Improving a small binder against the protease Prp, one trial at a time

The target is Prp, a bacterial cysteine protease that trims a ribosomal protein. The binder is a small helical protein of 64 residues. Each trial mutates the current lead, the best design so far, and compares the result with it. All structures and binding effects here are computed estimates, not measurements, and would need laboratory confirmation.

Target sequence: MITAKFKKKNNQIYWYQVNGHAGFANIGNDIVCAGVSALYITVTNALLSFGKTFERDEGYFILDPTDKELASLKILYDGIVSIAEQYPEHVKVEE

Starting binder sequence: SLTINFSNLKDPEQAQKFLAAIVKGLKTGDVEEFAEEVGISLEDAKKILEAFSKNKPEFAKFLE

The predicted pose of the binder on its target:
């Protein structure tokens, strides 16, 4: 199961973590893990490139987010939530 | 640093290709073509595209 954790302050995400062990080498069997991984990797790389996101407490901390950090975090959060709604036995979102 | 352990999808290029296929499927509405392109069942193709449909414009913009 994949677990995505989000911490908020003043209704803004300031820290997130995505953990989980999916079946390795399960060709065609784990499209859910593929979707979450693609979102997580792409959004995290973008956030790191913005220069306000840092590894902290086994997750990523966002310092003083601007509109682009907030938009990127919304994509990650809403994307993972949507996948969790379709695959509740494979993806869990914790806040 | 913690990463998701999806060894098949640790490659950023593969992740970008998969997201691009999703955006294309959302734009065309051709679920069968999407399923064939990524090599999954039609049922799973529908579920994945539905999960991403809420944020279609944002996903397309983000991938550019």
């Amino acid at each position: 199961m994949i677990t995505a954790k989000f911490k908020k302050k003043n209704n803004q995400i300031y820290w997130y973590q995505v953990n989980g062990h999916a079946g390795f080498a399960n060709i065609g069997n784990d499209i859910v893990c593929a979707g979450v991984s693609a979102l997580y990797i792409t959004v995290t790389n973008a956030l790191l490139s913005f220069g306000k996101t840092f590894e902290r407490d086994e997750g990523y901390f966002i310092l003083d987010p601007t509109d682009k950090e907030l938009a990127s975090l919304k994509i990650l959060y809403d994307g993972i939530v949507s996948i969790a709604e379709q695959y509740p036995e494979h993806v869990k979102v914790e806040e | 640093s913690l990463t998701i352990n999806f060894s098949n999808l640790k490659d950023p290029e593969q992740a970008q290709k998969f997201l691009a296929a999703i955006v294309k499927g959302l734009k065309t509405g051709d679920v069968e073509e999407f399923a064939e392109e990524v090599g999954i069942s039609l049922e799973d193709a529908k579920k994945i595209l539905e999960a991403f449909s809420k944020n279609k414009p944002e996903f397309a913009k983000f991938l550019e």

The target site is mostly helical. One stretch runs from Ile27 to Ala46 and another from Ser72 to Gln86, with loop residues Phe24, Ala25, Asn26 and Tyr87 at the edges. Much of this surface is greasy, with isoleucine, valine, leucine and alanine side chains, but Ser72, Asp78, Glu85 and Gln86 add polar and charged spots. The binder has four helices joined by loops. In its starting form the model does not settle on a reliable way to seat it on the target, so its contacts cannot be read with confidence. It is the first lead.

Trial 1. The mutation is alanine 51 to methionine, in the binder's third helix, and it strongly outperforms the starting design in silico. The start offers no reliable contacts for comparison, but the new model has a clear pose. In it, Met51 lies against target Ile31, Val32, Ile83 and Tyr87, while its backbone hydrogen-bonds to Gln86. A likely reason is that a long, flexible, greasy side chain covers this hydrophobic patch far better than alanine's single methyl group. Met51 is carried into the new lead.

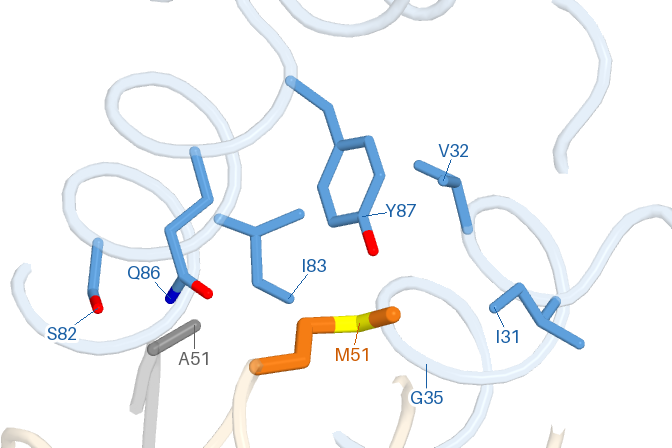
Alanine 51 to methionine, with the old side chain in gray, the new one in orange and target residues, including Ile31, Val32, Ile83 and Tyr87, in blue. Here and below, any dashes link polar atoms that lie close in one sampled model; the text counts only contacts that most of the models share.

Trial 2. Changing alanine 15 to valine, in the first helix, is predicted to be highly deleterious. In the lead, Ala15 sits against target Ile41 and its backbone hydrogen-bonds to Thr42. With valine, the model loses its reliable placement of the binder. The extra bulk may crowd a spot that suits a very small side chain. The lead keeps Ala15.

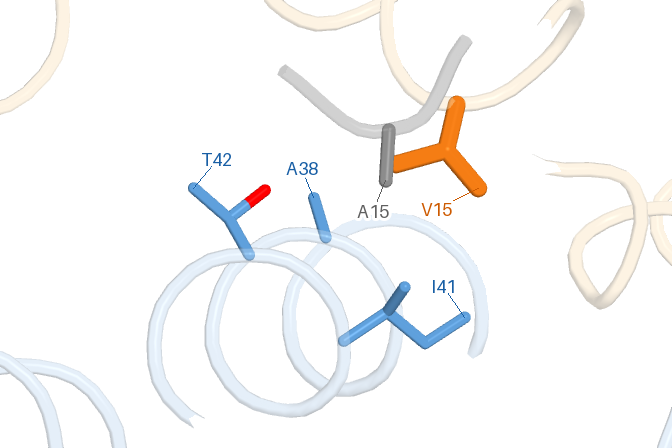
Alanine 15 to valine, near target Ala38, Ile41 and Thr42.

Trial 3. Four mutations are made together: phenylalanine 6 to valine, lysine 47 to leucine, methionine 51 to tryptophan and glutamate 58 to lysine. Predicted affinity falls sharply, and the pose is lost. In the lead, Phe6 covers target Ala34, Lys47 lies along Ile31, and Met51 fills its patch by Val32 and Ile83. Glu58 pairs with target Lys74 but also sits near the like-charged Asp78. Rigid tryptophan may fit less well than methionine, though nothing here separates the four changes. The lead stands.

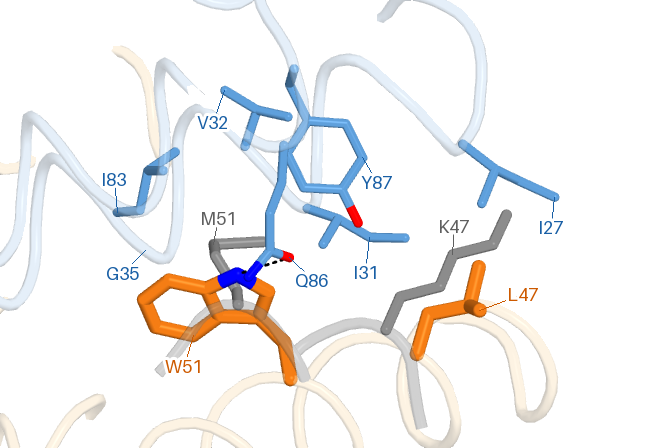
Methionine 51 to tryptophan and lysine 47 to leucine, near target Ile31, Val32, Ile83 and Tyr87.

Trial 4. This set combines serine 7 to leucine, alanine 15 to leucine, methionine 51 to phenylalanine and phenylalanine 59 to tryptophan. It is expected to hurt binding badly, and again no trustworthy pose remains. Ser7 has no lasting contact to lose, but Ala15 and Met51 both do, and Phe59 in the fourth helix rests on target Leu39, Ile75 and Gly79. Added bulk at several contact points is a plausible cause, with the share of each mutation unknown. The lead is unchanged.

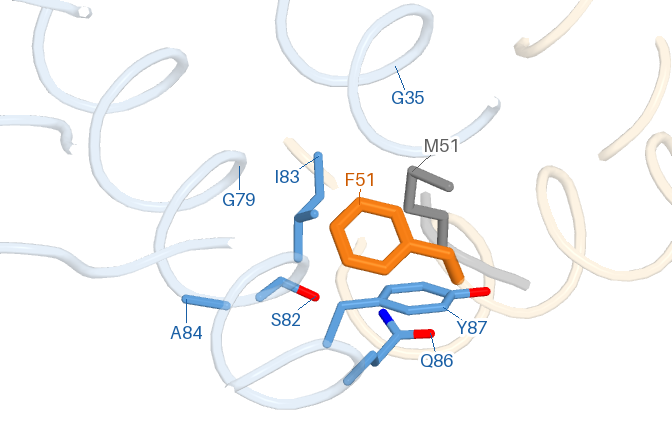
Methionine 51 to phenylalanine, laid onto the earlier design's pose, near target Ile83, Gln86 and Tyr87.

Trial 5. Aspartate 11 to tryptophan, glutamine 16 to arginine, phenylalanine 59 to tyrosine and phenylalanine 62 to histidine are tested as a group. The group greatly underperforms the lead in silico, and its pose is unreliable. Before the change, Asp11 only grazes target Ile41, and Gln16 contacts Thr42 and hydrogen-bonds to it through its backbone. Phe62 is buried among Thr42, Val43, Ala46, Ser72 and Ile75. Histidine is more polar than phenylalanine and may suit that greasy pocket poorly, but the blame cannot be assigned. None of the four is kept.

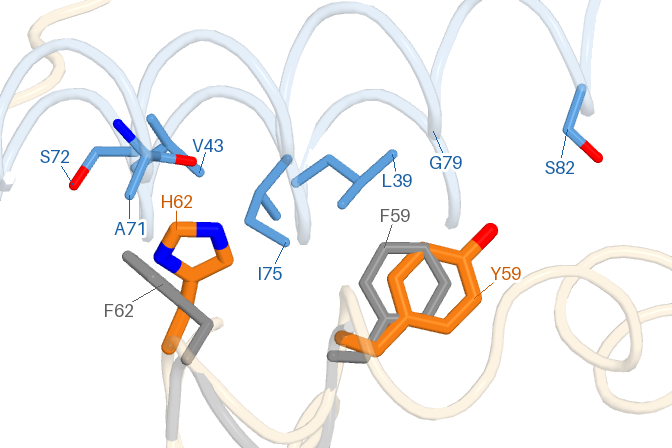
Phenylalanine 62 to histidine and phenylalanine 59 to tyrosine, laid onto the earlier design's pose, near target Leu39, Val43, Ser72 and Ile75.

Trial 6. Phenylalanine 6 to alanine is paired with glutamate 58 to glutamine, and predicted binding is improved. Ala6 gives up the contact with target Ala34 and only lightly meets Phe24, Ala25 and Asn26. Gln58 still lies on Ile75 but no longer pairs with Lys74, and Phe62 loses its contact with Thr42. Removing the negative charge near Asp78 may ease some repulsion, though the pair is never split to test this. Both mutations join the lead.

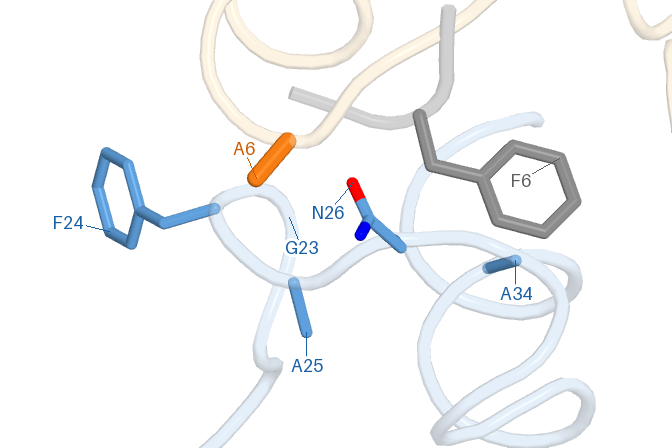
Phenylalanine 6 to alanine, near target Phe24, Ala25, Asn26 and Ala34.

Trial 7. Aspartate 11 to asparagine leaves predicted binding essentially unchanged. This loop residue just brushes target Ile41 before and after. Losing the charge probably matters little because the position hardly takes part in the interface. The lead keeps Asp11.

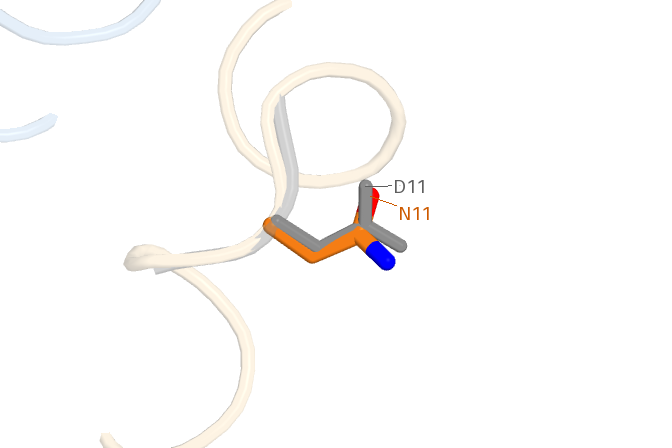
Aspartate 11 to asparagine, where no target residue is close enough to be drawn.

Trial 8. Now methionine 51 to threonine is tried alone, and it is predicted to be severely deleterious. Met51 had been touching target Ile31, Ile83 and Tyr87, with its backbone bonded to Gln86; the threonine version has no dependable pose. Threonine is shorter and more polar, so it likely cannot cover the greasy patch. Met51 stays.

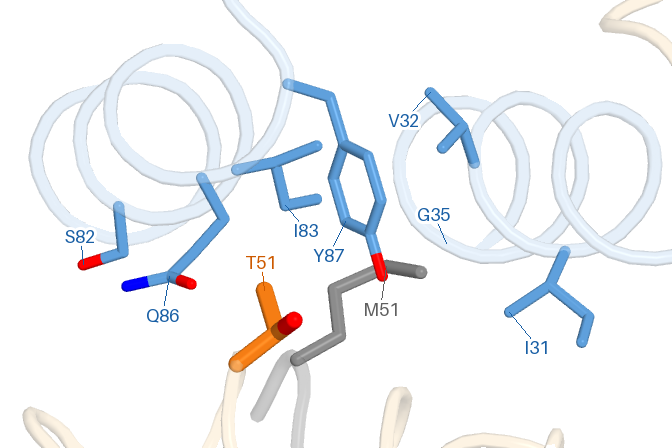
Methionine 51 to threonine, near target Ile31, Val32, Ile83 and Tyr87.

Trial 9. Lysine 54 to threonine, in a loop, and phenylalanine 62 to tyrosine, in the fourth helix, are together predicted to be neutral. Thr54 loses the salt bridge to target Glu85 and merely grazes Ser82. Tyr62 keeps Val43, Ser72 and Ile75, drops Ala46, and gains a hydrogen bond to Ser72. Elsewhere, Asn55 and Gln58 each gain a hydrogen bond to Asp78, and Leu19 reaches Leu39. These gains may offset the lost salt bridge. The lead does not change.

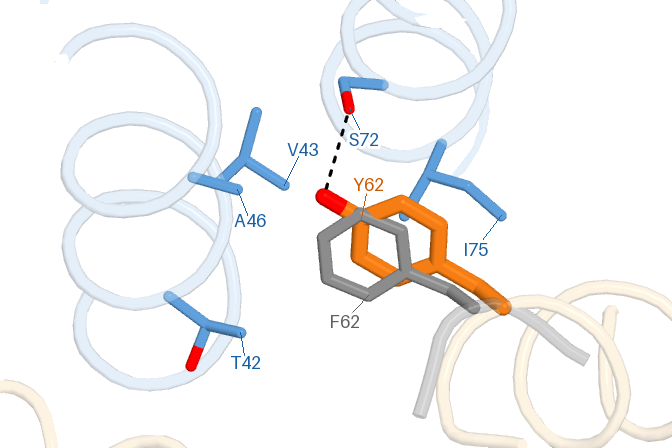
Phenylalanine 62 to tyrosine, near target Val43, Ala46, Ser72 and Ile75.

Trial 10. With phenylalanine 62 to leucine, predicted affinity stays about level with the lead. Leu62 leaves target Ala46 and Ser72 but keeps Val43 and Ile75 and picks up Thr42, while Gln58 loses Ile75. Leucine is also greasy, which may be why it can stand in for phenylalanine. Phe62 remains in the lead.

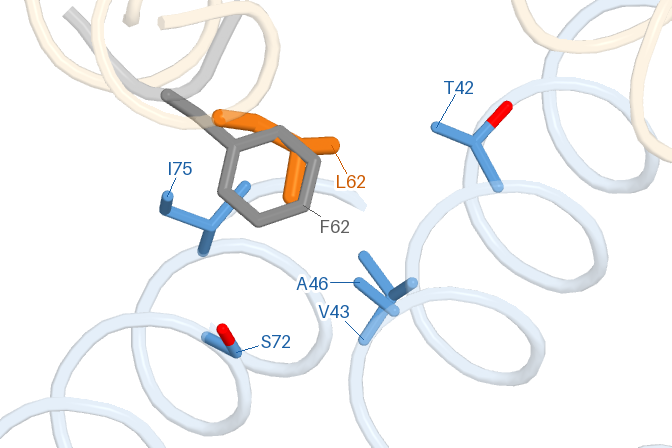
Phenylalanine 62 to leucine, near target Thr42, Val43, Ala46, Ser72 and Ile75.

Trial 11. Here alanine 6 becomes methionine, serine 7 lysine, phenylalanine 18 methionine and leucine 19 isoleucine. The combination is expected to hurt binding a great deal. Met6 only skims target Ala34, and Lys7 has no steady contact, as with serine. Phe18 had spanned Ile27, Ala34 and Ala38, whereas Met18 holds Ala38 alone. Ile19 actually gains Ala38 and Leu39 beside Thr42. The reduced cover from position 18 is a reasonable suspect, but not an isolated one. The lead is retained.

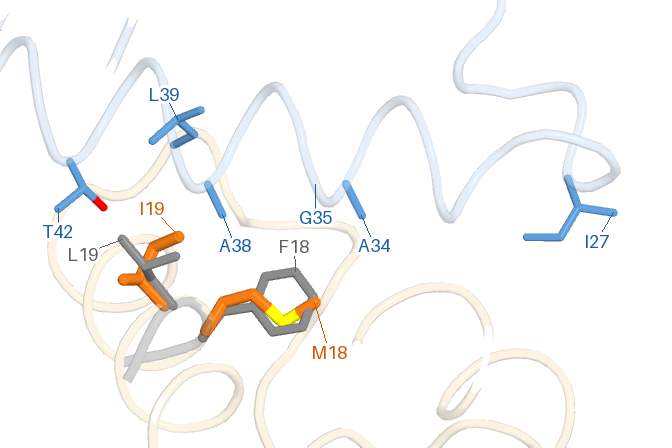
Leucine 19 to isoleucine and phenylalanine 18 to methionine, near target Ile27, Ala34, Ala38, Leu39 and Thr42.

Trial 12. Alanine 6 to arginine and phenylalanine 52 to leucine are made together, and the pair does far worse than the lead in silico. Ala6 had only light contact with the Phe24 loop, while Phe52, in the third helix, covered target Gly35 and Leu39. The new model gives no reliable pose. Arginine's size and charge may fit poorly beside this loop, but the loss of Phe52 is an equally open explanation. Neither mutation is kept.

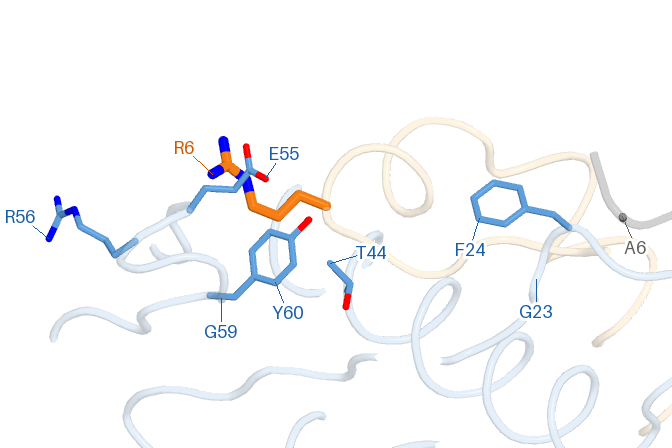
Alanine 6 to arginine, laid onto the earlier design's pose, near target Gly23 and Phe24.

Trial 13. Lysine 10 to glutamine makes no real difference to predicted affinity. Lys10, in a loop, lies against target Phe24; Gln10 instead makes faint contact with Ala22 and Ile41. The site is probably peripheral enough to tolerate either polar side chain. Lys10 stays in the lead.

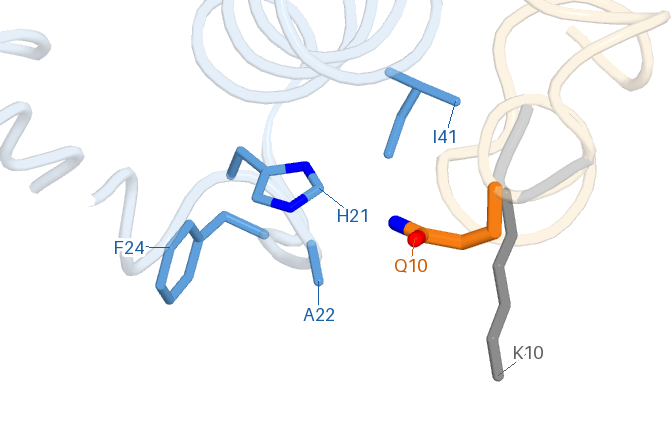
Lysine 10 to glutamine, near target His21, Ala22, Phe24 and Ile41.

Trial 14. Alanine 6 to isoleucine is also predicted to be neutral. Ile6 settles on target Ala34, whereas Ala6 makes only slight contact with Phe24, Ala25 and Asn26. The firmer greasy contact brings no predicted gain, and the contacts do not show why. The lead keeps Ala6.

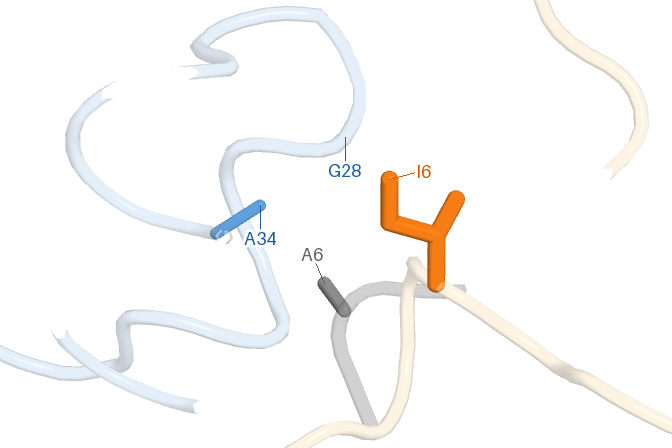
Alanine 6 to isoleucine, with the old binder laid onto the new pose, near target Gly28 and Ala34.

Trial 15. Four mutations arrive at once: leucine 2 to glutamate, glutamine 16 to arginine, glutamate 36 to lysine and glutamate 50 to lysine. As a set they outperform the lead in silico. Positions 2 and 36 have no steady target contact before or after. Arg16 keeps both the contact and the backbone hydrogen bond with Thr42. Lys50 gains a backbone hydrogen bond to Gln86, where Glu50 had only grazed it; Phe52 also reaches Ile83, and Asn55 bonds to the backbone of Asp78. Swapping negative for positive charge near target Glu85 may help, but no single mutation can be credited. All four enter the lead.

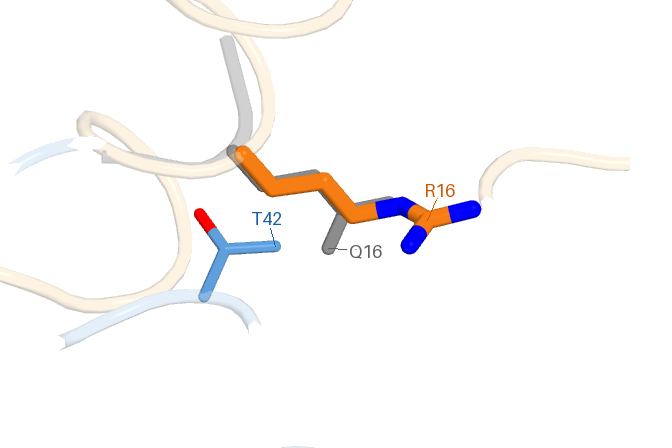
Glutamine 16 to arginine, beside target Thr42.

Trial 16. Isoleucine 48 to valine, in the third helix, leaves predicted binding about where it was. Both side chains rest on target Ile31. They are similar in shape and greasiness, which probably explains the tie. Ile48 is kept.

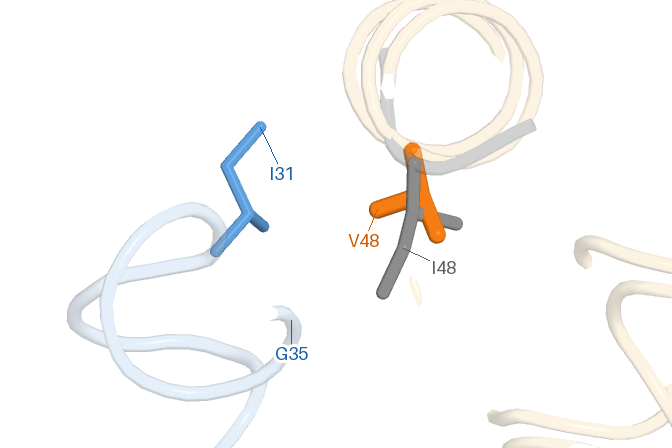
Isoleucine 48 to valine, near target Ile31 and Gly35.

Trial 17. Phenylalanine 59 to leucine is predicted to be beneficial. The local contacts do not explain this: Phe59 covers target Leu39, Ile75 and Gly79, while Leu59 just touches Ile75. Ala15 also loses its backbone bond to Thr42, and Phe52 its contact with Ile83. In return, Leu19 reaches Ala38 and Leu39, and Val38 meets Ile27. The smaller side chain may let the first two helices sit closer, but that is a tentative reading. Leu59 joins the lead.

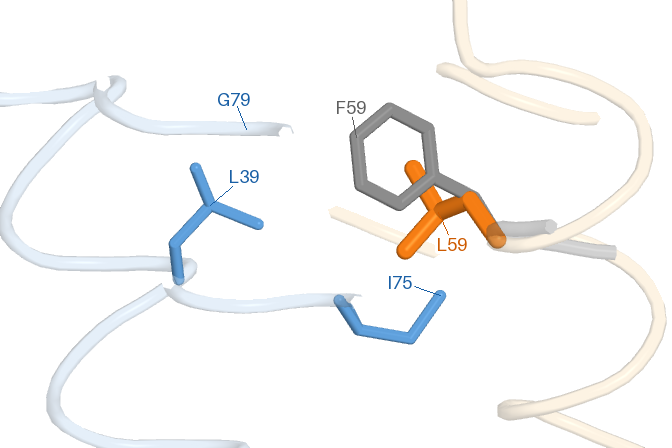
Phenylalanine 59 to leucine, near target Leu39, Ile75 and Gly79.

Trial 18. The set is serine 7 to glutamate, alanine 15 to valine, leucine 19 to phenylalanine and leucine 59 to phenylalanine. Predicted binding is greatly reduced. Val15 adds target Ala38 to Ile41, Phe19 matches the contacts of leucine, and Phe59 regains Leu39 and Ile75. Yet Glu7 loses its light touch on Phe24 and Asn26, Ala6 and Leu9 come away from Ile27, and Pro12 leaves Ile41. The added bulk may push the loop and first helix outward, though the four effects cannot be separated. The lead is not replaced.

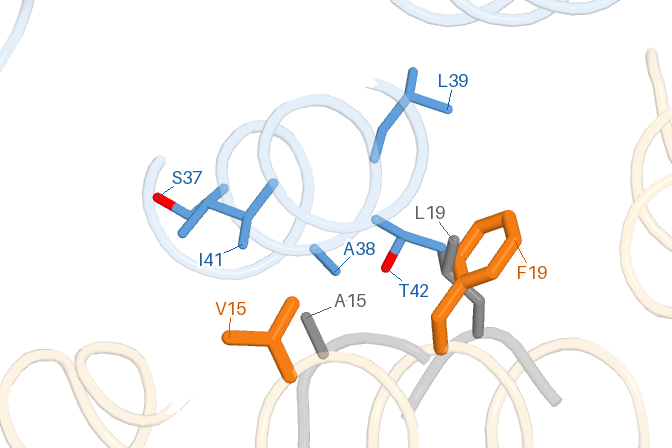
Leucine 19 to phenylalanine and alanine 15 to valine, near target Ala38, Leu39, Ile41 and Thr42.

The overall best is therefore the lead from trial 17, which is predicted to bind far better than the starting design and has a confident modelled interface.

Final binder sequence: SETINASNLKDPEQARKFLAAIVKGLKTGDVEEFAKEVGISLEDAKKILKMFSKNKPQLAKFLE

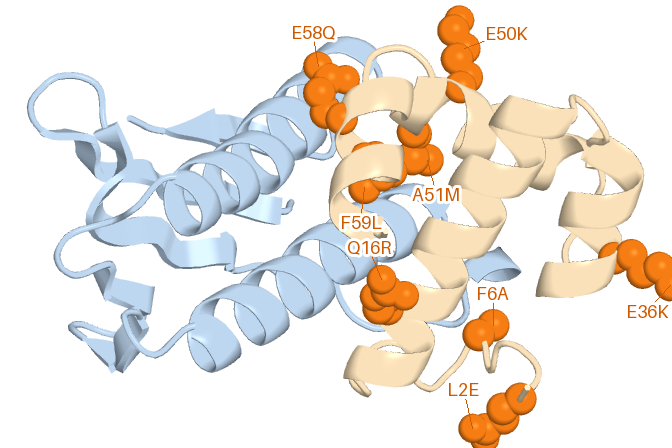
The whole final complex, with the target in pale blue, the binder in pale orange and the side chains that differ from the start as orange spheres.

What does this target want from a binder? The predictions favor a greasy core with small residues at tight points. Position 51 is the clearest case: methionine reaches target Ile31, Val32, Ile83 and Tyr87, threonine alone is predicted to fail, and tryptophan and phenylalanine appear only in failing groups. Position 15 favors alanine, since valine alone is predicted to be very harmful. Position 62, facing Val43 and Ile75, accepts phenylalanine or leucine, and tyrosine also held level alongside another change; histidine is doubtful.

Phe18 and Phe52 supply broad hydrophobic cover over Ala34, Gly35, Ala38 and Leu39, and their replacements appear only in failing groups, so keeping them is prudent rather than proven. Leucine is favored at 59 even though it touches less, a reminder that more contact does not always mean better predicted binding. Position 48 needs only a greasy branched side chain against Ile31.

At the edges there is more freedom. Positions 10 and 11 tolerate the polar swaps tried, and position 6 takes alanine or isoleucine equally well. Arginine at 16 and lysine at 50 belong to a favorable set, alongside backbone bonds to Thr42 and Gln86, while Asn55 can bond to the backbone of Asp78. The main things to avoid are extra bulk at 15 and a short, polar side chain at 51. Bundled changes at several core positions also tend to fare badly here, and they leave the cause unclear.